The target is competence protein ComFB, from bacteria: MMRFDSIHNYYETLVVRELIQTFVEDIRDMDEDYLQDIVCIALNMLPSRYVRHDVDMAFFLTTNERIEMDKAVADAVIKAKKHVDEQYDEDDGANRANTF

The starting design is a 93-residue minibinder: SNKKMLSKKEQKKIVKKLVKQLEKILEEYKKDKDVYKTEYKAQKILKKVQKLWGRIDKDIMVTLLSLAANLASIDIDEKKAEKAIKKLKKAVA

Modelled complex:
């Protein structure tokens, strides 16, 4: 059987790192599904960088490429969190209305 | 999440191991200032730390994530890293 389990988007690593660094004080109260929603939305805003091994990107990217990737990731994470927060506020209002 | 919490003994054991690895990474960075080597090594630890979500104390988890993410960036903050290591060592002493 063919195995593709190692193939992943390198941006997954960068998005998770950025989410932690930007929202470290808020993360303690976030559940895993909420965090996963943010990560998914951020990844869908970013181009694809598929690799078998992170080392392929970590050692071969230029300084300028890394800076550009980090800027794009920072923007995507902020926008993704805002989007999820707006979604959860709408859902929380609906859930409160359905408490009966 | 449906993940099971580790026992307090298991939590101390795994956190002590990860803190030692991250401390070594920081000490090597302080000597050679090789941010890309440090990022590569710290990213491997960050992936291990992520697997502990929901399995260890939340405050320890957040501190450990923040430390690993700091060392896995190109903008390493040495003072924050040292402070986080001290806090984690105290928590698992």
């Amino acid at each position: 059987m063919m195995r593709f389990d190692s193939i992943h988007n390198y941006y997954e690593t960068l998005v998770v790192r950025e989410l932690i660094q930007t929202f470290v004080e808020d993360i303690r109260d976030m559940d895993e599904d909420y965090l996963q929603d943010i990560v998914c939305i951020a990844l869908n805003m970013l181009p694809s960088r598929y690799v078998r091994h992170d080392v392929d990107m970590a050692f071969f990217l230029t300084t300028n490429e890394r800076i550009e990737m980090d800027k794009a990731v920072a923007d995507a994470v902020i926008k993704a969190k805002k989007h999820v927060d707006e979604q959860y506020d709408e859902d929380d209002g609906a859930n409160r209305a359905n408490t009966f | 999440s449906n993940k099971k919490m580790l026992s307090k003994k298991e939590q101390k054991k795994i956190v002590k191991k990860l803190v030692k690895q991250l401390e070594k990474i920081l000490e090597e960075y302080k000597k050679d200032k090789d941010v890309y080597k440090t990022e590569y090594k710290a990213q491997k630890i960050l992936k291990k730390v992520q697997k502990l979500w929901g399995r260890i104390d939340k405050d320890i988890m957040v501190t450990l994530l923040s430390l690993a993410a700091n060392l896995a960036s190109i903008d390493i903050d040495e003072k924050k890293a040292e402070k986080a290591i001290k806090k984690l060592k105290k928590a698992v002493a």

The site is mostly helical. It includes the target's Tyr10, Thr13, Val16, Arg17 and Ile20, a stretch from Ile27 to Leu35, and residues from His53 to Arg66. Every structure and binding outcome here is a computed prediction, and none comes from an assay.

## Step 1: Lys3Arg and Leu46Phe

Binder Lys3 forms a salt bridge with target Glu32, and binder Leu46 rests against target Arg17. Are Lys3Arg and Leu46Phe predicted to gain affinity?

No, predicted affinity is about unchanged, and the starting design remains the running best. Phe46 spreads over the target's Thr13, Val16 and Arg17, but Arg3 finds no steady partner and binder Ala69 loses target Ile20. Gains and losses may cancel.

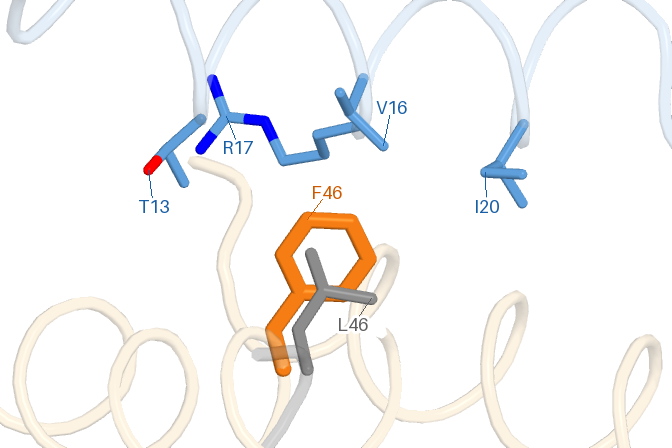
Leu46Phe near target Thr13, Val16, Arg17 and Ile20, with the old side chain gray, the new one orange and target residues blue. These views use one predicted model apiece and draw its polar contacts as dashes; the text counts only contacts that most of the models share.

## Step 2: Lys3Arg and Asp59Glu

Binder Lys3 pairs with target Glu32, and binder Asp59 with target Arg28. Do Lys3Arg and Asp59Glu look favourable or unfavourable for binding?

Neither; the prediction is neutral, so they are dropped. Arg3 again lacks a partner. The longer Glu59 keeps the salt bridge and also lies against target Arg28, which probably changes little.

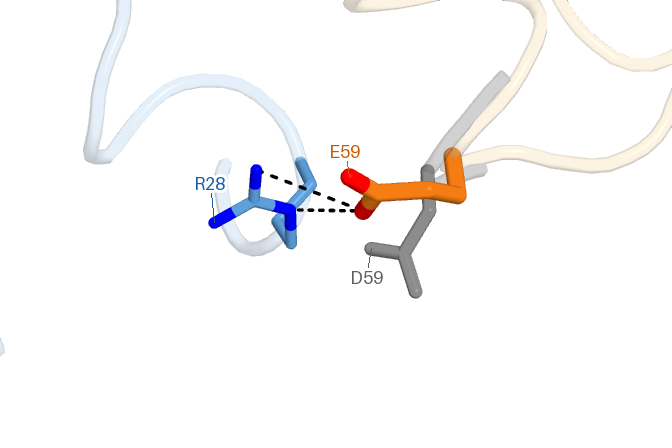
Asp59Glu beside target Arg28.

## Step 3: Tyr36Glu and Ala69Phe

Binder Tyr36 leans on target Arg66, while binder Ala69 touches target Ile20 and hydrogen-bonds through its backbone to target Gln21. True or false: Tyr36Glu with Ala69Phe weakens predicted binding?

False; it barely shifts, and neither is kept. The binder repositions, with Glu36 on target Val55 and Phe69 on target Thr13, Val16 and Arg17. Binder Glu39 loses its salt bridges and nears the like-charged target Asp54, perhaps offsetting the new packing.

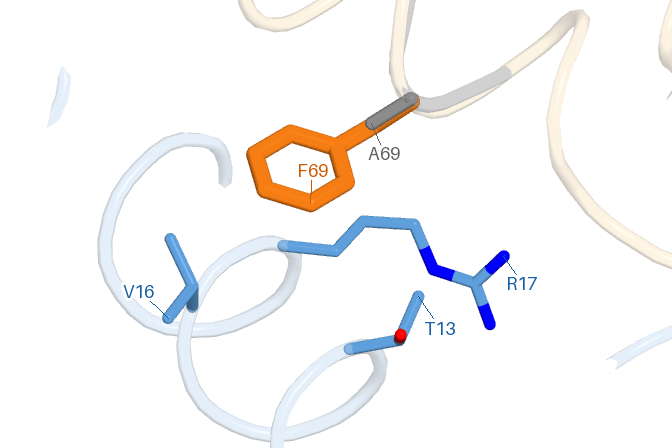
Ala69Phe by target Thr13, Val16 and Arg17, with the old binder laid onto the new pose.

## Step 4: Tyr36Phe, Glu39Gln and Gln43Arg

The binder's Tyr36 touches target Arg66, its Glu39 pairs with target Arg17 and Arg66, and its Gln43 meets target Thr13. Do Tyr36Phe, Glu39Gln and Gln43Arg raise predicted affinity?

No, they reduce it and are discarded. The model cannot place the binder reliably. Removing an acid and adding a base near two target arginines may be unfavourable, though no substitution is isolated.

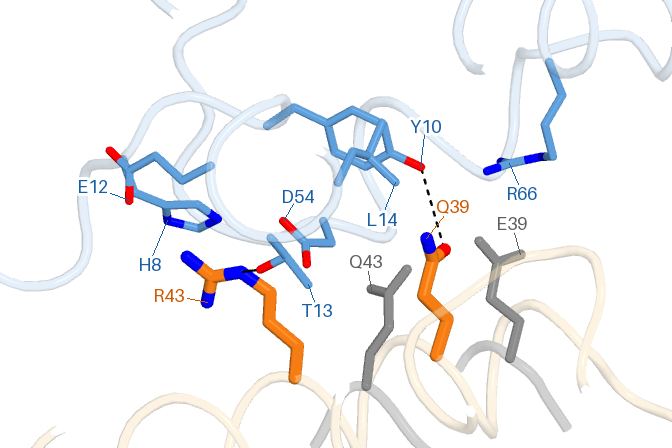
Gln43Arg and Glu39Gln near target Tyr10, Thr13, Asp54 and Arg66.

## Step 5: Lys47Arg and Asp59Ser

Binder Lys47 forms a salt bridge with target Asp54, as binder Asp59 does with target Arg28. Are Lys47Arg and Asp59Ser expected to help or hurt binding?

Neither; they look neutral, and the running best stands. Arg47 preserves its bridge, while Ser59 makes no lasting contact, suggesting that the bridge to target Arg28 contributes little here.

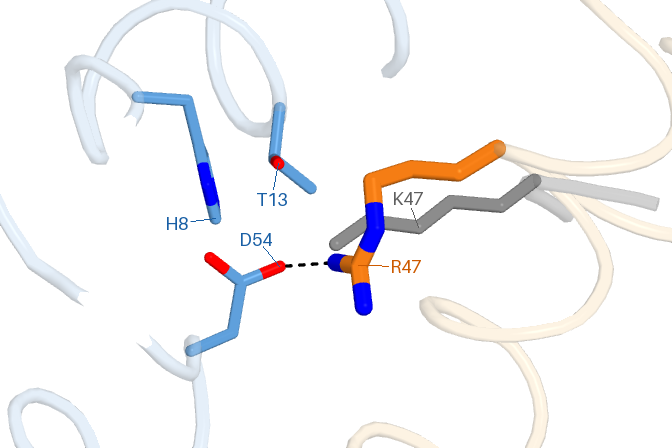
Lys47Arg near target His8, Thr13 and Asp54.

## Step 6: Gln43Ser, Trp53Tyr and Ala72Ile

The binder's Gln43 meets target Thr13, its loop residue Trp53 covers target Glu32 and Leu35, and its Ala72 backbone bonds to target Arg17. True or false: Gln43Ser, Trp53Tyr and Ala72Ile make a weaker predicted binder?

False; it is predicted to bind far more strongly and becomes the running best, carrying all three forward. Tyr53 keeps the old packing and adds hydrogen bonds to the backbone of target Ile27 and Met30. Ile72 lies against target Arg17 and makes a backbone bond to target Arg66, while Ser43 only grazes target Thr13.

The pose shifts, settling binder Tyr36 on target Met57, Ala58 and Leu61 and breaking the bridges to target Arg17 and Asp54. New packing and hydrogen bonds plausibly outweigh those losses, but the credit cannot be divided.

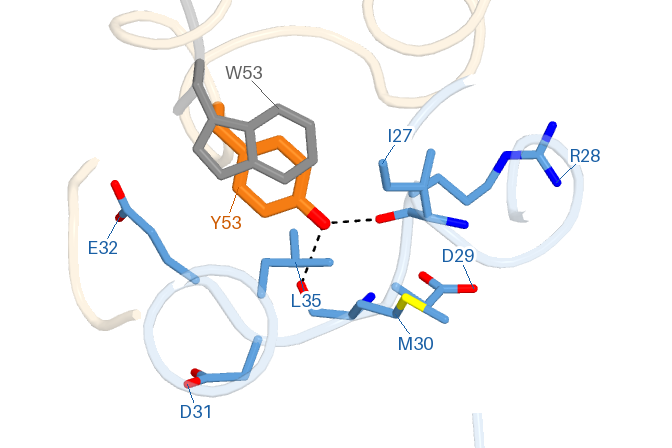
Trp53Tyr beside target Ile27, Met30, Glu32 and Leu35.

## Step 7: Tyr36Ser and Glu39Gln

Binder Tyr36 covers target Met57, Ala58 and Leu61. Binder Glu39 now touches and hydrogen-bonds to target Tyr10, and pairs with target Arg66. Do Tyr36Ser and Glu39Gln improve predicted affinity?

No, it falls sharply, and both are dropped. Ser36 hydrogen-bonds to target Arg66 and the Ala58 backbone, while Gln39 only brushes Arg66. These polar contacts apparently cannot replace a packed ring and a charge pair.

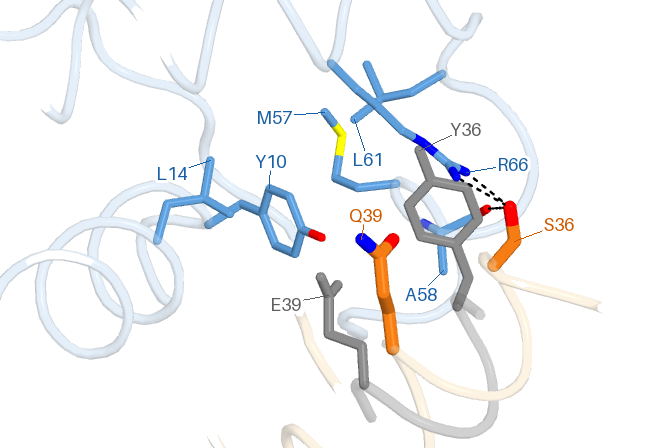
Tyr36Ser and Glu39Gln among target Tyr10, Met57, Ala58, Leu61 and Arg66.

## Step 8: Tyr40Trp and Leu46Phe

Binder Tyr40 rests on target His53, and binder Leu46 now on target Ile20. Is the prediction for Tyr40Trp with Leu46Phe favourable or unfavourable?

Strongly unfavourable, so neither stays. Trp40 moves to target Val55 and Phe46 spans target Val16, Arg17 and Ile20, but the binder's Tyr36 and Glu39 lose packing. Phe46 was tolerated in step 1, so Trp40 or the altered pose may be responsible.

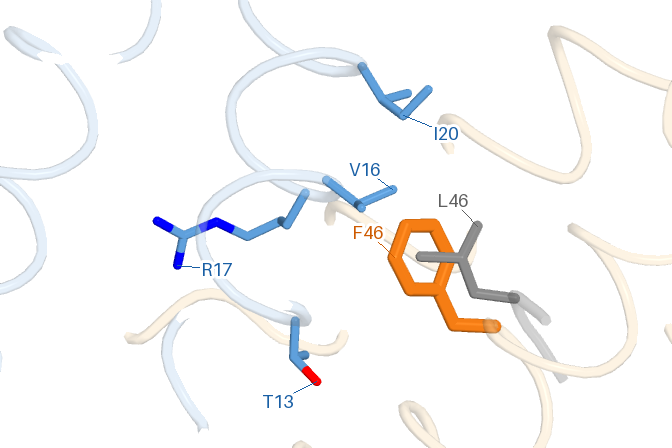
Leu46Phe near target Thr13, Val16, Arg17 and Ile20.

## Step 9: Ser73Thr and Ile74Leu

In a binder loop, Ser73 skims target Arg17 and Arg66, and Ile74 lies against Arg66. True or false: Ser73Thr with Ile74Leu weakens modelled binding?

False; predicted binding strengthens, and this becomes the running best. Thr73 settles on target Arg17, Leu74 stays on target Arg66, and binder Ile72 gains a backbone bond to Arg17. Threonine's extra methyl may suit the nonpolar stem of that arginine. Binder Tyr36 meanwhile loses target Leu61.

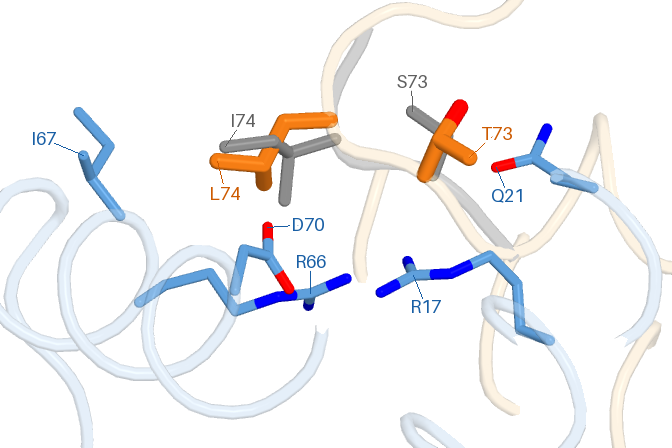
Ile74Leu and Ser73Thr near target Arg17 and Arg66.

## Step 10: Tyr36Trp, Glu39Phe and Leu65Ala

The binder's Tyr36 touches target Met57, Ala58 and Arg66, its Glu39 holds target Tyr10 and Arg66, and its Leu65 meets target Ile20. Are Tyr36Trp, Glu39Phe and Leu65Ala expected to gain affinity?

No, predicted affinity drops steeply, and the running best stands. No dependable pose emerges. Added bulk, lost charge and a shortened hydrophobic side chain could each contribute.

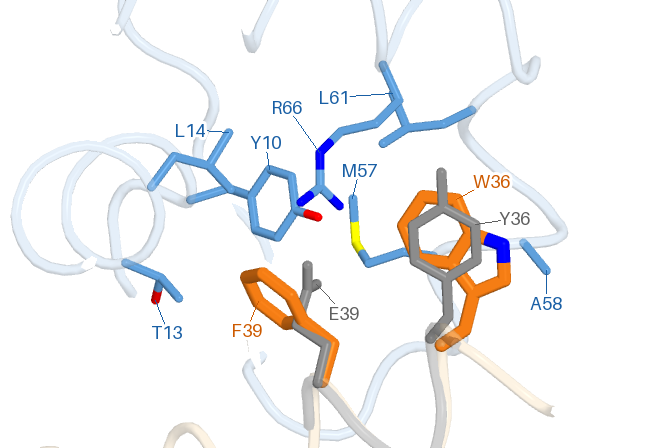
Tyr36Trp and Glu39Phe laid onto the earlier pose, near target Tyr10, Met57, Ala58 and Arg66.

## Step 11: Glu39Val and Leu65Val

Binder Glu39 links target Tyr10 and Arg66, and binder Leu65 touches target Ile20. Should Glu39Val and Leu65Val favour or disfavour binding in the model?

They strongly disfavour it and are discarded. The binder's placement is again uncertain. Valine cannot supply glutamate's polar bonds and may be too short to replace leucine.

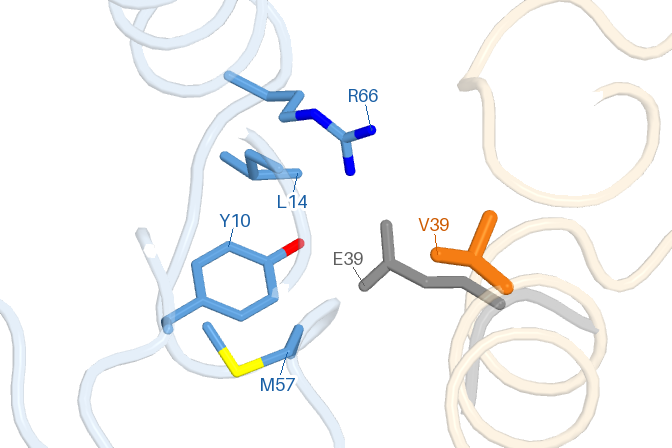
Glu39Val laid onto the earlier pose, near target Tyr10 and Arg66.

## Step 12: Leu46Ala and Tyr53Ala

Binder Leu46 meets target Ile20. Binder Tyr53 covers target Glu32 and Leu35 and bonds to the nearby target backbone. True or false: Leu46Ala with Tyr53Ala makes a weaker predicted binder?

True, far weaker, and neither is kept. Both alanines lack steady target contacts, presumably for want of reach, and binder Lys3 loses its bridge to target Glu32.

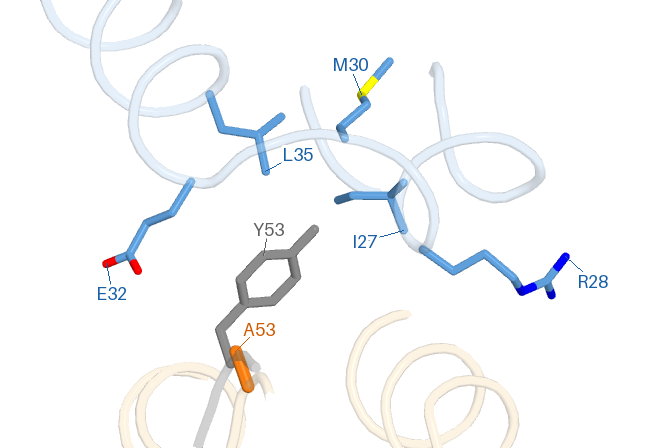
Tyr53Ala beside target Ile27, Met30, Glu32 and Leu35.

## Step 13: Lys44Ser, Tyr53Phe and Thr73Ser

The binder's Lys44 has no steady partner, its Tyr53 bonds to the target backbone at Ile27 and Met30, and its Thr73 touches target Arg17. Do Lys44Ser, Tyr53Phe and Thr73Ser increase computed affinity?

No, they lower it and are dropped. Phe53 still covers target Glu32 and Leu35 but has no hydroxyl for the backbone bonds. Ser73 trades its packing for a hydrogen bond to target Gln21, and Ser44 stays unengaged. The missing hydroxyl or methyl could explain the decline.

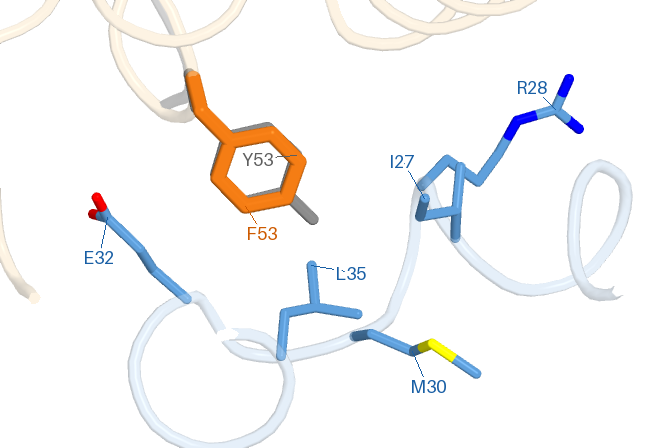
Tyr53Phe beside target Ile27, Met30, Glu32 and Leu35.

## Step 14: Leu46Thr and Gln50Arg

Binder Leu46 rests on target Ile20, and binder Gln50 grazes target Val16. Are Leu46Thr and Gln50Arg predicted to be favourable or unfavourable?

Very unfavourable, so the running best stands. The model finds no trustworthy arrangement. A small polar residue and a long charged one probably suit this hydrophobic patch poorly.

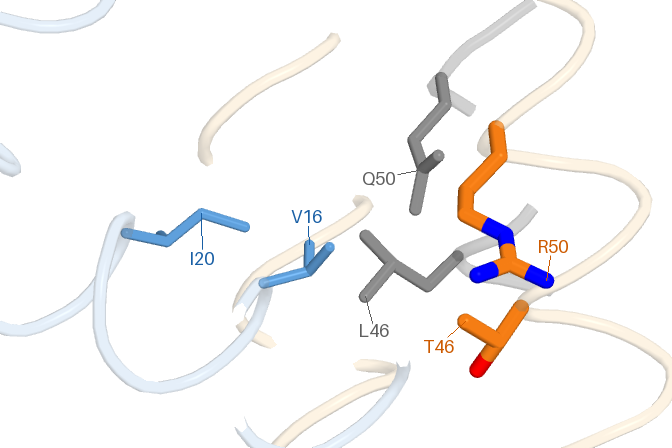
Leu46Thr and Gln50Arg near target Val16 and Ile20.

## Step 15: Tyr53Phe and Ala69Lys

Binder Tyr53 bonds to the target backbone at Ile27 and Met30, and binder Ala69 sits against target Arg17 and Ile20. True or false: Tyr53Phe with Ala69Lys weakens predicted binding?

True, greatly; both are discarded, and the pose is uncertain. Phe53 came with a smaller decline in step 13, which casts suspicion on placing lysine's positive charge beside target Arg17.

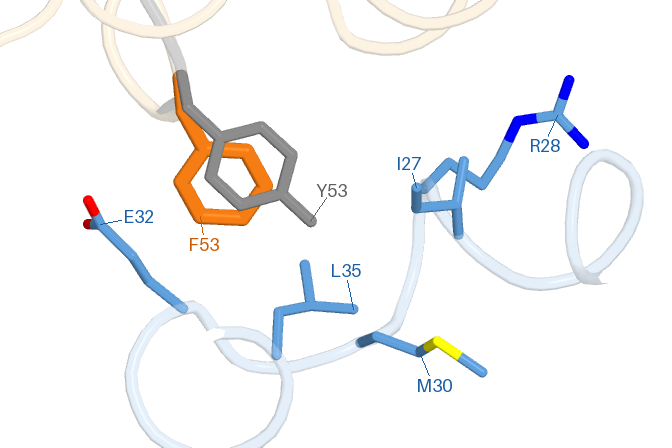
Tyr53Phe laid onto the earlier pose, near target Ile27, Met30, Glu32 and Leu35.

## Step 16: Glu39Tyr and Tyr53Trp

Binder Glu39 engages target Tyr10 and Arg66, while binder Tyr53 touches target Ile27, Met30, Glu32 and Leu35. Do Glu39Tyr and Tyr53Trp bring a predicted gain in affinity?

No, a large loss, and neither stays. Tyr39 still bonds to target Tyr10 and lies against both old partners, and Trp53 covers target Ile27, Glu32 and Leu35. The salt bridge and backbone bonds vanish, however, suggesting that packing cannot replace them.

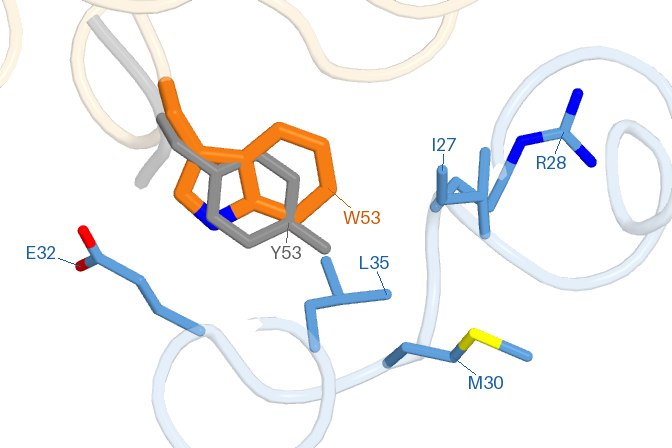
Tyr53Trp beside target Ile27, Met30, Glu32 and Leu35.

## Step 17: Tyr36Glu, Glu39Phe and Tyr53Met

The binder's Tyr36 covers target Met57, Ala58 and Arg66, its Glu39 holds target Tyr10 and Arg66, and its Tyr53 spans target Ile27, Met30, Glu32 and Leu35. Do Tyr36Glu, Glu39Phe and Tyr53Met help or hurt modelled binding?

They hurt it greatly and are dropped. The binder shifts, leaving Glu36 on target Phe59, Phe39 on target Tyr10 and Leu14, and Met53 on target Leu35 alone. Losing the polar anchors at both 39 and 53 is a likely cause.

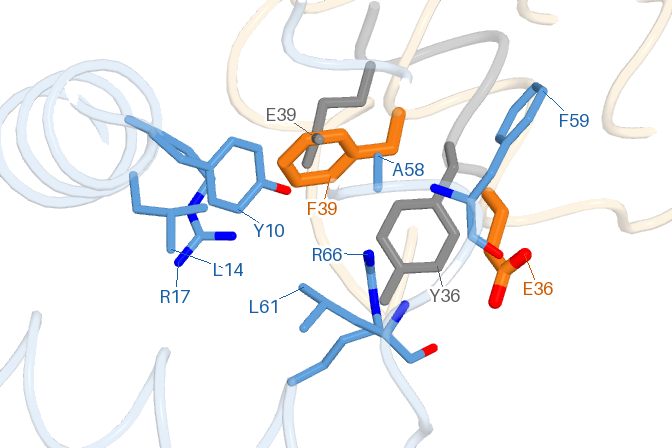
Glu39Phe and Tyr36Glu near target Tyr10, Leu14, Phe59 and Arg66.

## Step 18: Tyr36Arg and Glu39Asp

Binder Tyr36 lies on target Met57, Ala58 and Arg66, and binder Glu39 connects target Tyr10 and Arg66. True or false: Tyr36Arg with Glu39Asp gives a weaker predicted binder?

True, much weaker, and the running best stands. Arg36 exchanges packing for hydrogen bonds to target Thr63 and the backbone of target Ala58 and Leu61. Asp39 keeps the salt bridge but loses target Tyr10, so length may matter as well as charge.

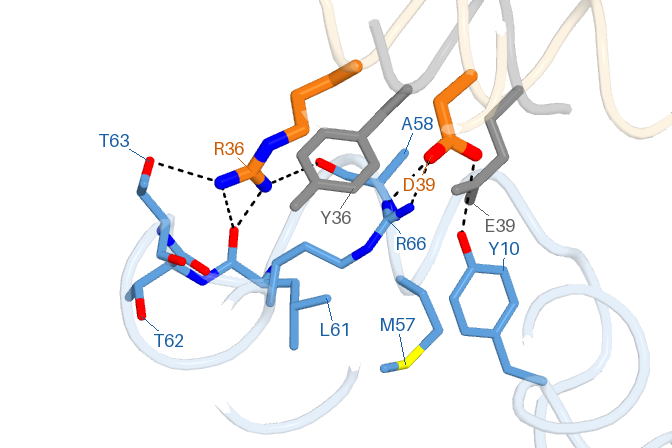
Tyr36Arg and Glu39Asp near target Tyr10, Ala58, Leu61, Thr63 and Arg66.

## What the predictions favour

The best design overall comes from step 9 and carries Gln43Ser, Trp53Tyr, Ala72Ile, Ser73Thr and Ile74Leu. It has a confidently modelled interface and is predicted to bind far better than the start.

Its sequence is: SNKKMLSKKEQKKIVKKLVKQLEKILEEYKKDKDVYKTEYKASKILKKVQKLYGRIDKDIMVTLLSLAANLITLDIDEKKAEKAIKKLKKAVA

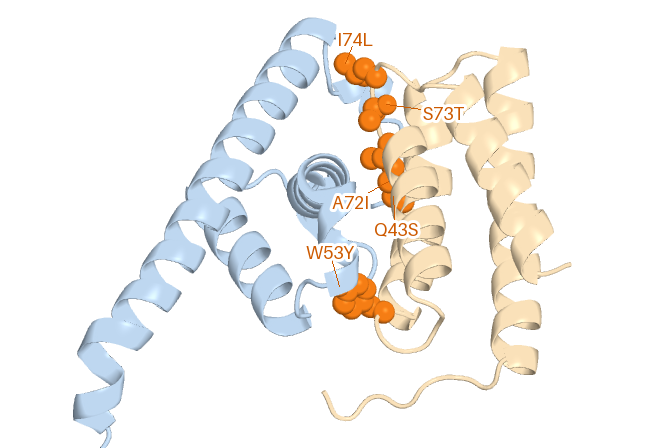
The final complex, with the target pale blue, the binder pale orange and side chains that differ from the start as orange spheres.

Substitutions always came in groups, so each position's role is an inference. The predictions favour tyrosine at binder position 53, with its ring on target Glu32 and Leu35 and its hydroxyl available to the backbone of target Ile27 and Met30. They favour glutamate at 39, reaching both target Tyr10 and Arg66, and in this pose tyrosines at 36 and 40, against target Met57 and Ala58 and target His53 and Asp54 respectively.

Around target Ile20, they favour the binder's Leu46, Leu65 and Ala69, while its Ile72, Thr73 and Leu74 pack along target Arg17 and Arg66. The salt bridges from binder positions 3, 47 and 59 look less important, at least in the starting pose.

The changes to avoid appear to be shrinking the leucines at 46 and 65, enlarging Tyr40, placing positive charge near target Arg17, and giving up the polar bonds at 39 and 53 for packing alone.